Client: What is the target, and where does the binder sit?

Consultant: It is the UPF0235 protein LL06_21790 from Hoeflea. The binder, a nanobody, sits across its N-terminal strand and C-terminal helix. All structures and effects on binding here are computed, not measured.

Client: The target sequence is: MSAWVTPRDGAIDVAIRLTPGASLDGIDGLVEDAAGGVRLKARVRAVAEDNKANRAIEKLVAKRLGITKSSVRVVSGETSRSKVLRIEGDPQDLAARLGGLVTAG

The starting nanobody is: QVQLQESGGGLEQPGGSLRLSCATSGVTSSIRAMGWYRQAPGKQRELVATFVLPAFTAYADFVEGRFTISRDNAKNTVYLQMNGLRPEDTAVYYCHALSLSRSYANKANYWGQGTQVTVSS

Structure prediction before any mutation:
Amino acid sequence: MSAWVTPRDGAIDVAIRLTPGASLDGIDGLVEDAAGGVRLKARVRAVAEDNKANRAIEKLVAKRLGITKSSVRVVSGETSRSKVLRIEGDPQDLAARLGGLVTAG
Amino acid sequence: QVQLQESGGGLEQPGGSLRLSCATSGVTSSIRAMGWYRQAPGKQRELVATFVLPAFTAYADFVEGRFTISRDNAKNTVYLQMNGLRPEDTAVYYCHALSLSRSYANKANYWGQGTQVTVSS
């Protein structure tokens, strides 16, 4: 399954490709990796040290979805550009909000 | 408002197939996602599959590639093709539609009446 979004009970998981140390924070749409997996591509100004990039992507996604920062956490790939975020909340609502991010780009 | 009408439930053997249908009518311009939930006795209703308009589909892990959600734009109908049915899939299946404003401030949930899927053991 090439799904970048996976519903959970009370949450969703989102596959991310993150570029730290960028000139601007941003969400750049969907990309395929070499293995054929689909990820949400994002950039953050924060550098990849002391979890700064991880906290930055959590904050960026929370802001763009209109939800609290504490609802978003990195659960996989903490030292990798390929990460998974877990976003707590109603999975259908969250999936619909995520759709708005990728169709606008 | 939005009305949802489900069909296609029934009794099947393990390994069998069913195709659920959900016809949509009414004012649909603010619908952002449509999907299928299920509820087994004594359990909470859980999302099975969603079609987020127009961007993507997503499936719960327990689906394990066995179900496919699709939409016929011409008929305003959403389908759930269910293959490889297991006794654990026994539940009432509900069609769901989500209306969501751009600001996320206005949200409405629309539900069908449910259709029973029973997979014998």

What holds them together?

Consultant: Numbering runs sequentially along each chain, not by an antibody scheme. In CDR2, binder F56 rests against target W4, V5, A95, L98 and G99, and binder V52 against target A95 and A96. Binder T50 and H96 hydrogen-bond to target Q92, while binder D61 and K107 form salt bridges with target R8 and D93, respectively. Each trial is compared with the baseline, the best design so far.

Client: Does the binder mutation H96D, in CDR3, gain or lose affinity?

Consultant: It gains predicted affinity and becomes the baseline. Aspartate gives up histidine's packing against target Q92 but keeps the hydrogen bond. Binder Y37 now bonds to Q92 too, and binder K107 packs against target D93, though binder F56 loses target L98. The smaller side chain may let Q92 settle among its polar partners.

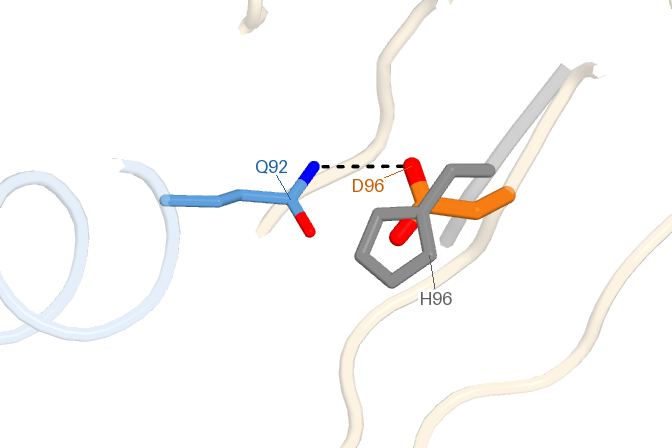
H96D beside target Q92, with the old side chain gray, the new one orange and the target blue. Each close-up shows one of several predicted models, with close polar atoms joined by dashes; the description keeps to bonds found in a majority of the models.

Client: Would you expect A33G in CDR1, with D96R, to help engagement?

Consultant: No, they should hinder it greatly. Arginine bonds to target Q92 and forms a salt bridge with target D90, but glycine hardly reaches Q92, and binder Y37 and L47 lose their hold on it. Disturbing that arrangement may outweigh the new bridge, though neither mutation can be blamed alone.

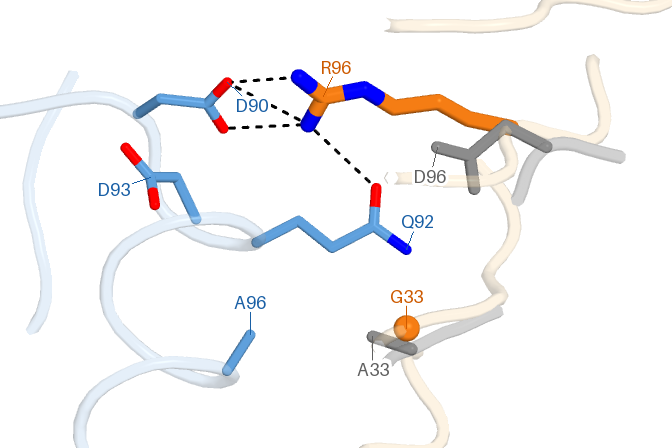
D96R and A33G with target D90, Q92, D93 and A96.

Client: Do P54Q and Y59I, both in CDR2, improve affinity?

Consultant: Yes, predicted affinity improves, and both join the baseline. Before and after, position 54 only grazes target T103, and position 59 the target strand around P7, so their own contacts explain little. Binder F56 regains target L98, perhaps because the loop sits differently.

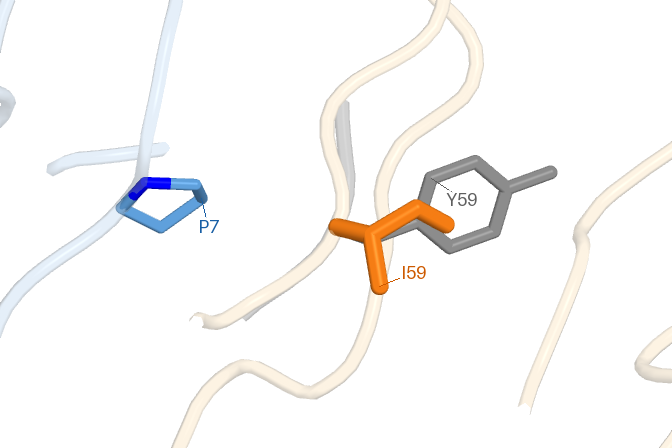
Y59I beside target P7.

Client: Is affinity gained or lost with G35Y in CDR1 and L100Y in CDR3?

Consultant: The prediction is a large loss. In the baseline, binder G35 lies just off target Q92, and binder L100 rests on target A96. The variant has no reliable pose, so crowding by the bulky tyrosines is only a guess.

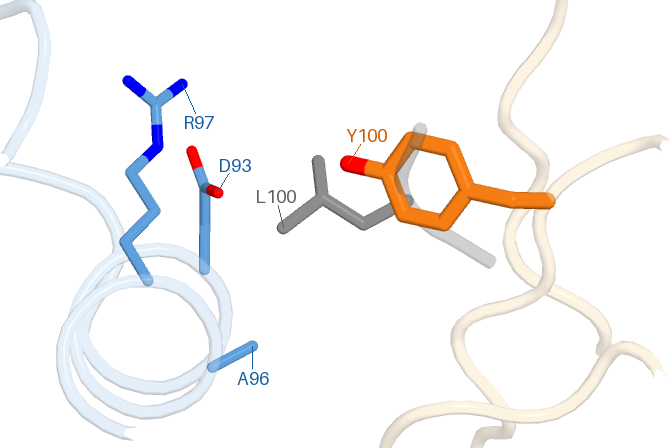
L100Y laid onto the baseline pose, with target D93, A96 and R97.

Client: Should reverting position 59, with I59Y, help engagement?

Consultant: No, predicted engagement seems unaffected, and I59 stays. Either residue merely brushes target T6 and P7. Binder N109 loses a hydrogen bond to target Q92 at no evident cost. This suggests that the earlier gain owes more to P54Q.

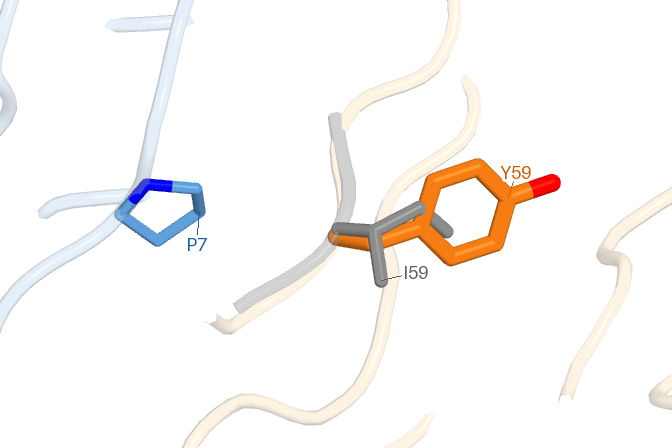
I59Y beside target P7.

Client: Does F56L, with Y104A in CDR3, improve affinity?

Consultant: No, modelled affinity drops sharply. Leucine keeps target W4 and V5 but misses A95 and L98 on the target helix. Alanine gives up tyrosine's packing against target L65 and R97, and binder K107 loses its bridge to target D90. Both mutations remove aromatic surface, and either could be responsible.

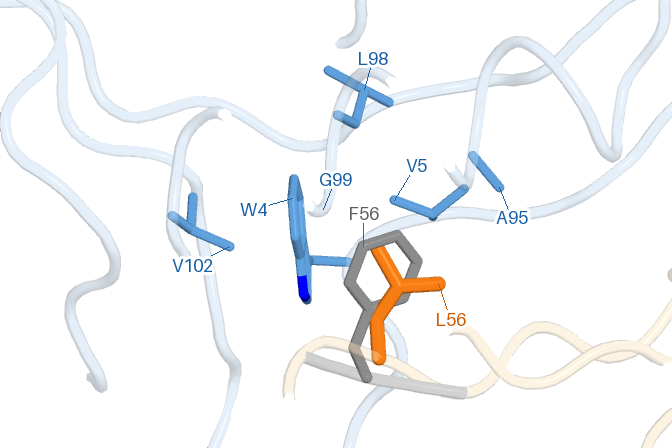
F56L with target W4, V5, A95 and L98.

Client: Does A55D in CDR2, with Y104R, gain or lose affinity?

Consultant: It is predicted to lose a great deal. Aspartate presses on target G99, which alanine only skims. Arginine makes a backbone hydrogen bond with target R97 but leaves target L65. Placing a charge against an uncharged stretch of helix may be costly, although this trial does not separate the mutations.

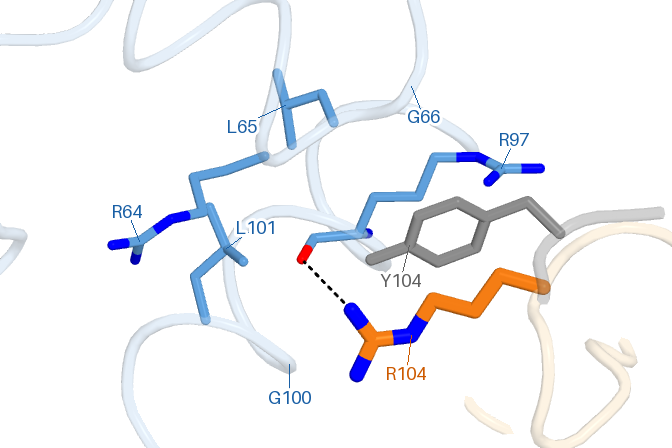
Y104R with target R64, L65, G66 and R97.

Client: Would you expect F56W to help the binder engage?

Consultant: No, it should hinder engagement severely. Tryptophan retains target W4 but loses target V5, A95 and L98. The larger ring probably cannot fit where phenylalanine spans strand and helix, so being aromatic is not enough.

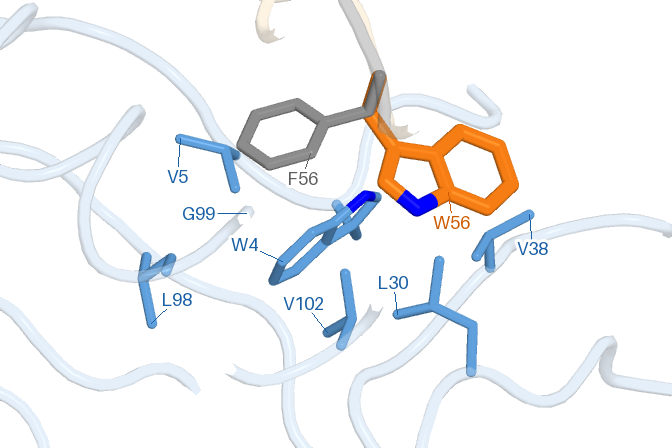
F56W with target W4, V5, L98 and V102.

Client: Do T50Q and V52G, in CDR2, improve affinity?

Consultant: No, computed affinity falls steeply, and no dependable pose emerges. In the baseline, threonine bonds to target Q92 and valine covers target A95 and A96. Glutamine may be too long for that bond, and glycine has no side chain to pack, but their shares are unknown.

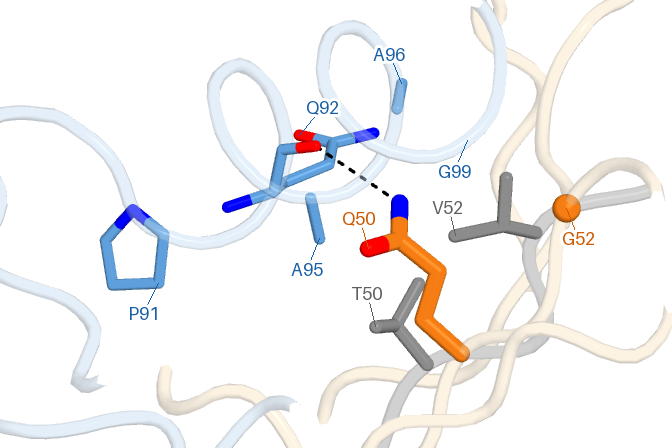
T50Q and V52G with target P91, Q92, A95 and A96.

Client: Do D96H and L98I, in CDR3, bring a gain or a loss?

Consultant: A loss of predicted affinity. Histidine still bonds to target Q92, but binder Y37 switches from Q92 to target D90, and binder K107 loses its bridge there. Isoleucine packs against target D93, whereas leucine meets Q92. This fits the earlier preference for aspartate, though L98I may contribute.

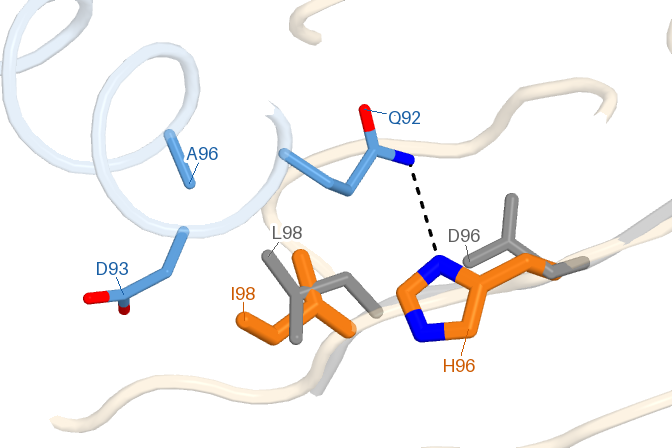
L98I and D96H with target Q92, D93 and A96.

Client: Should F56S with L98A help engagement?

Consultant: No, they are expected to hinder it badly. Serine hydrogen-bonds to target W4 in place of the ring's broad packing, and alanine scarcely reaches target Q92. The binder shifts, with its R32 and A33 moving onto the target helix. The new contacts apparently cannot repay the lost hydrophobic ones.

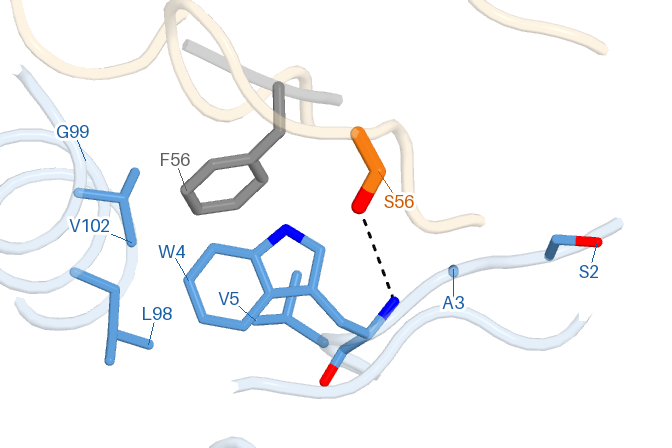
F56S with target W4, V5, L98 and G99.

Client: Do I59V and Y104L improve affinity?

Consultant: No, predicted affinity is steady, so the baseline stands. Valine, like isoleucine, only skirts the target strand. Leucine loses target L65 but keeps packing against target R97 and adds a backbone hydrogen bond there. Tyrosine thus seems replaceable, which casts suspicion on F56L and A55D in the earlier pairs without clearing alanine or arginine at 104.

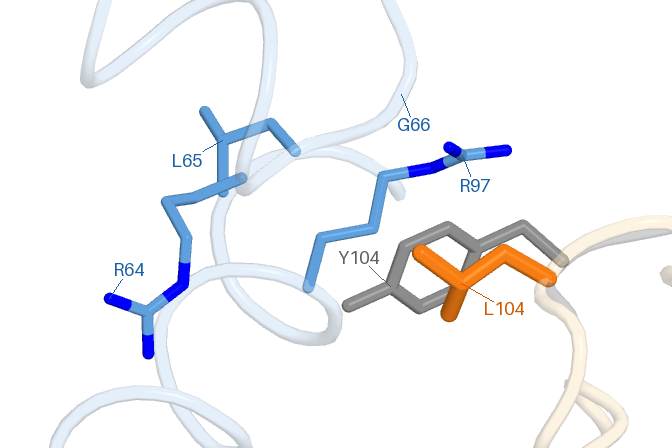
Y104L with target R64, L65, G66 and R97.

Client: Does N109T, in CDR3, gain or lose affinity?

Consultant: Neither, by prediction, and it is not kept. Asparagine's hydrogen bond to target Q92 disappears, and threonine finds no lasting contact. Binder T50 packs closer to Q92, which may compensate, or the bond may simply matter little.

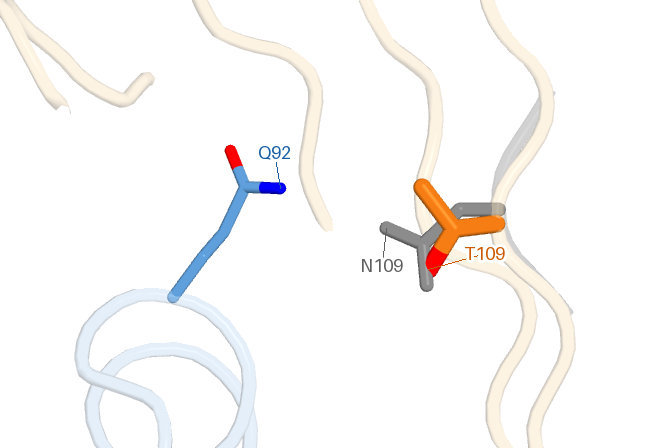
N109T beside target Q92.

Client: Would you expect F56H to help engagement?

Consultant: No, it should hinder it greatly. Histidine holds none of phenylalanine's contacts, and binder L47 and A58 lose some packing too. Its ring is only somewhat smaller but much more polar, which probably suits this hydrophobic patch poorly.

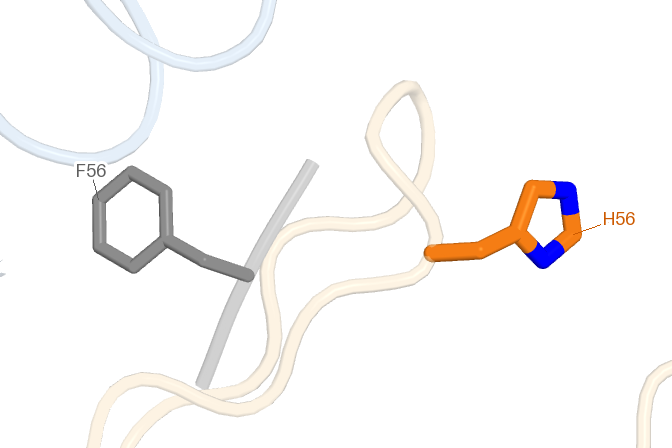
F56H, with the baseline binder laid onto the variant's pose.

Client: Does F56V, with K107H in CDR3, improve affinity?

Consultant: No, predicted affinity drops heavily, and the variant cannot be placed with confidence. Valine is probably too short to span strand and helix, while mostly neutral histidine is unlikely to replace lysine's salt bridges to target D90 and D93. The effects cannot be separated.

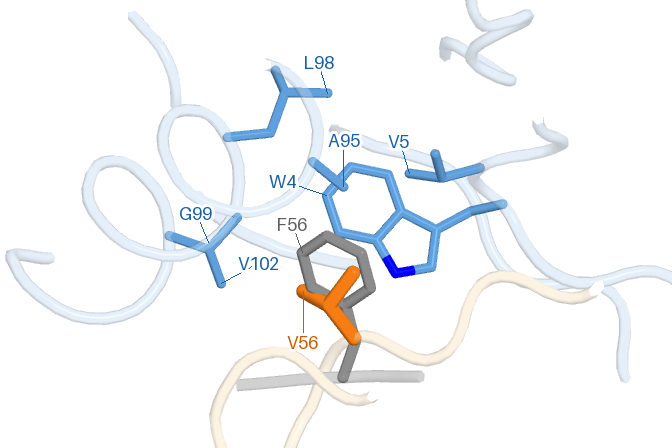
F56V with target W4, V5, A95 and L98.

Client: Does V52S gain or lose affinity?

Consultant: It loses a lot of modelled affinity. Valine lies snugly against target A95 and A96, whereas serine hardly meets them. Their methyl groups offer a hydroxyl no partner, so nonpolar contact seems important here. New packing by binder L98 and Y104 does not rescue it.

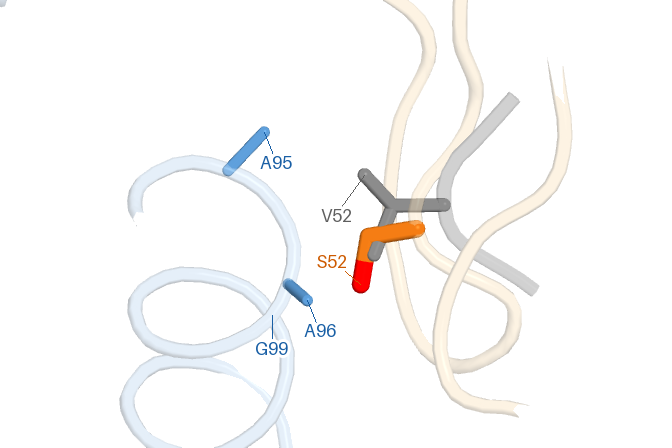
V52S with target A95, A96 and G99.

Client: Should I59L help the binder engage?

Consultant: No, engagement looks unchanged in the prediction, and I59 remains. Leucine, like isoleucine, sits at the fringe of target T6 and P7, which may be why tyrosine and valine are tolerated too.

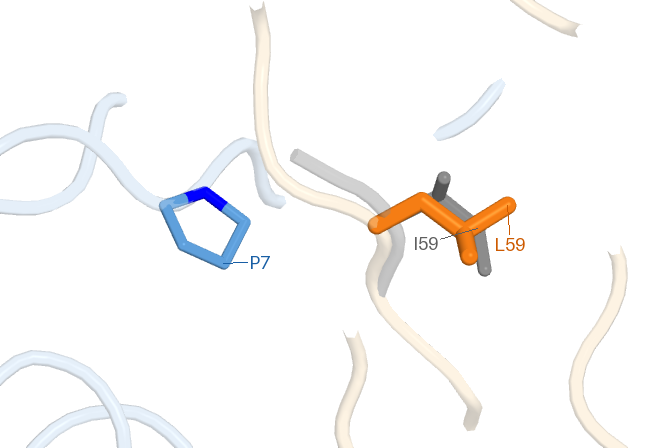
I59L beside target P7.

Client: Which design comes out best overall?

Consultant: The one carrying H96D, P54Q and Y59I. It is predicted to bind far better than the start, with a confidently modelled interface. Its sequence is: QVQLQESGGGLEQPGGSLRLSCATSGVTSSIRAMGWYRQAPGKQRELVATFVLQAFTAIADFVEGRFTISRDNAKNTVYLQMNGLRPEDTAVYYCDALSLSRSYANKANYWGQGTQVTVSS

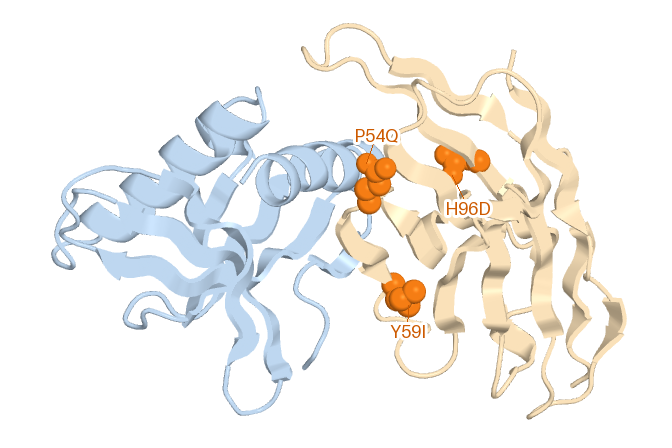
The final complex, with the target pale blue, the binder pale orange and the side chains changed by H96D, P54Q and Y59I as orange spheres.

Client: What does this target want from a binder?

Consultant: The predictions favor a closely fitted hydrophobic core in CDR2: phenylalanine at binder 56, spanning target W4, V5, A95 and L98, and valine at binder 52, against target A95 and A96. Beside it, they favor hydrogen bonds around target Q92, from binder Y37, T50 and an aspartate at 96, with binder L47 and L98 packing alongside. Binder K107 pairs with target D90 and D93, and binder D61 with target R8, though no trial isolates those charges.

Glutamine appears useful at binder 54, for reasons the contacts leave unclear. Binder 59 accepts several hydrophobic side chains, 104 accepts leucine, and 109 accepts threonine. The predictions argue against a larger or more polar ring at 56 and against serine at 52. With less certainty, because the mutations come in pairs, they also disfavor smaller residues at 56, arginine at 96, aspartate at 55, and tyrosines at 35 and 100.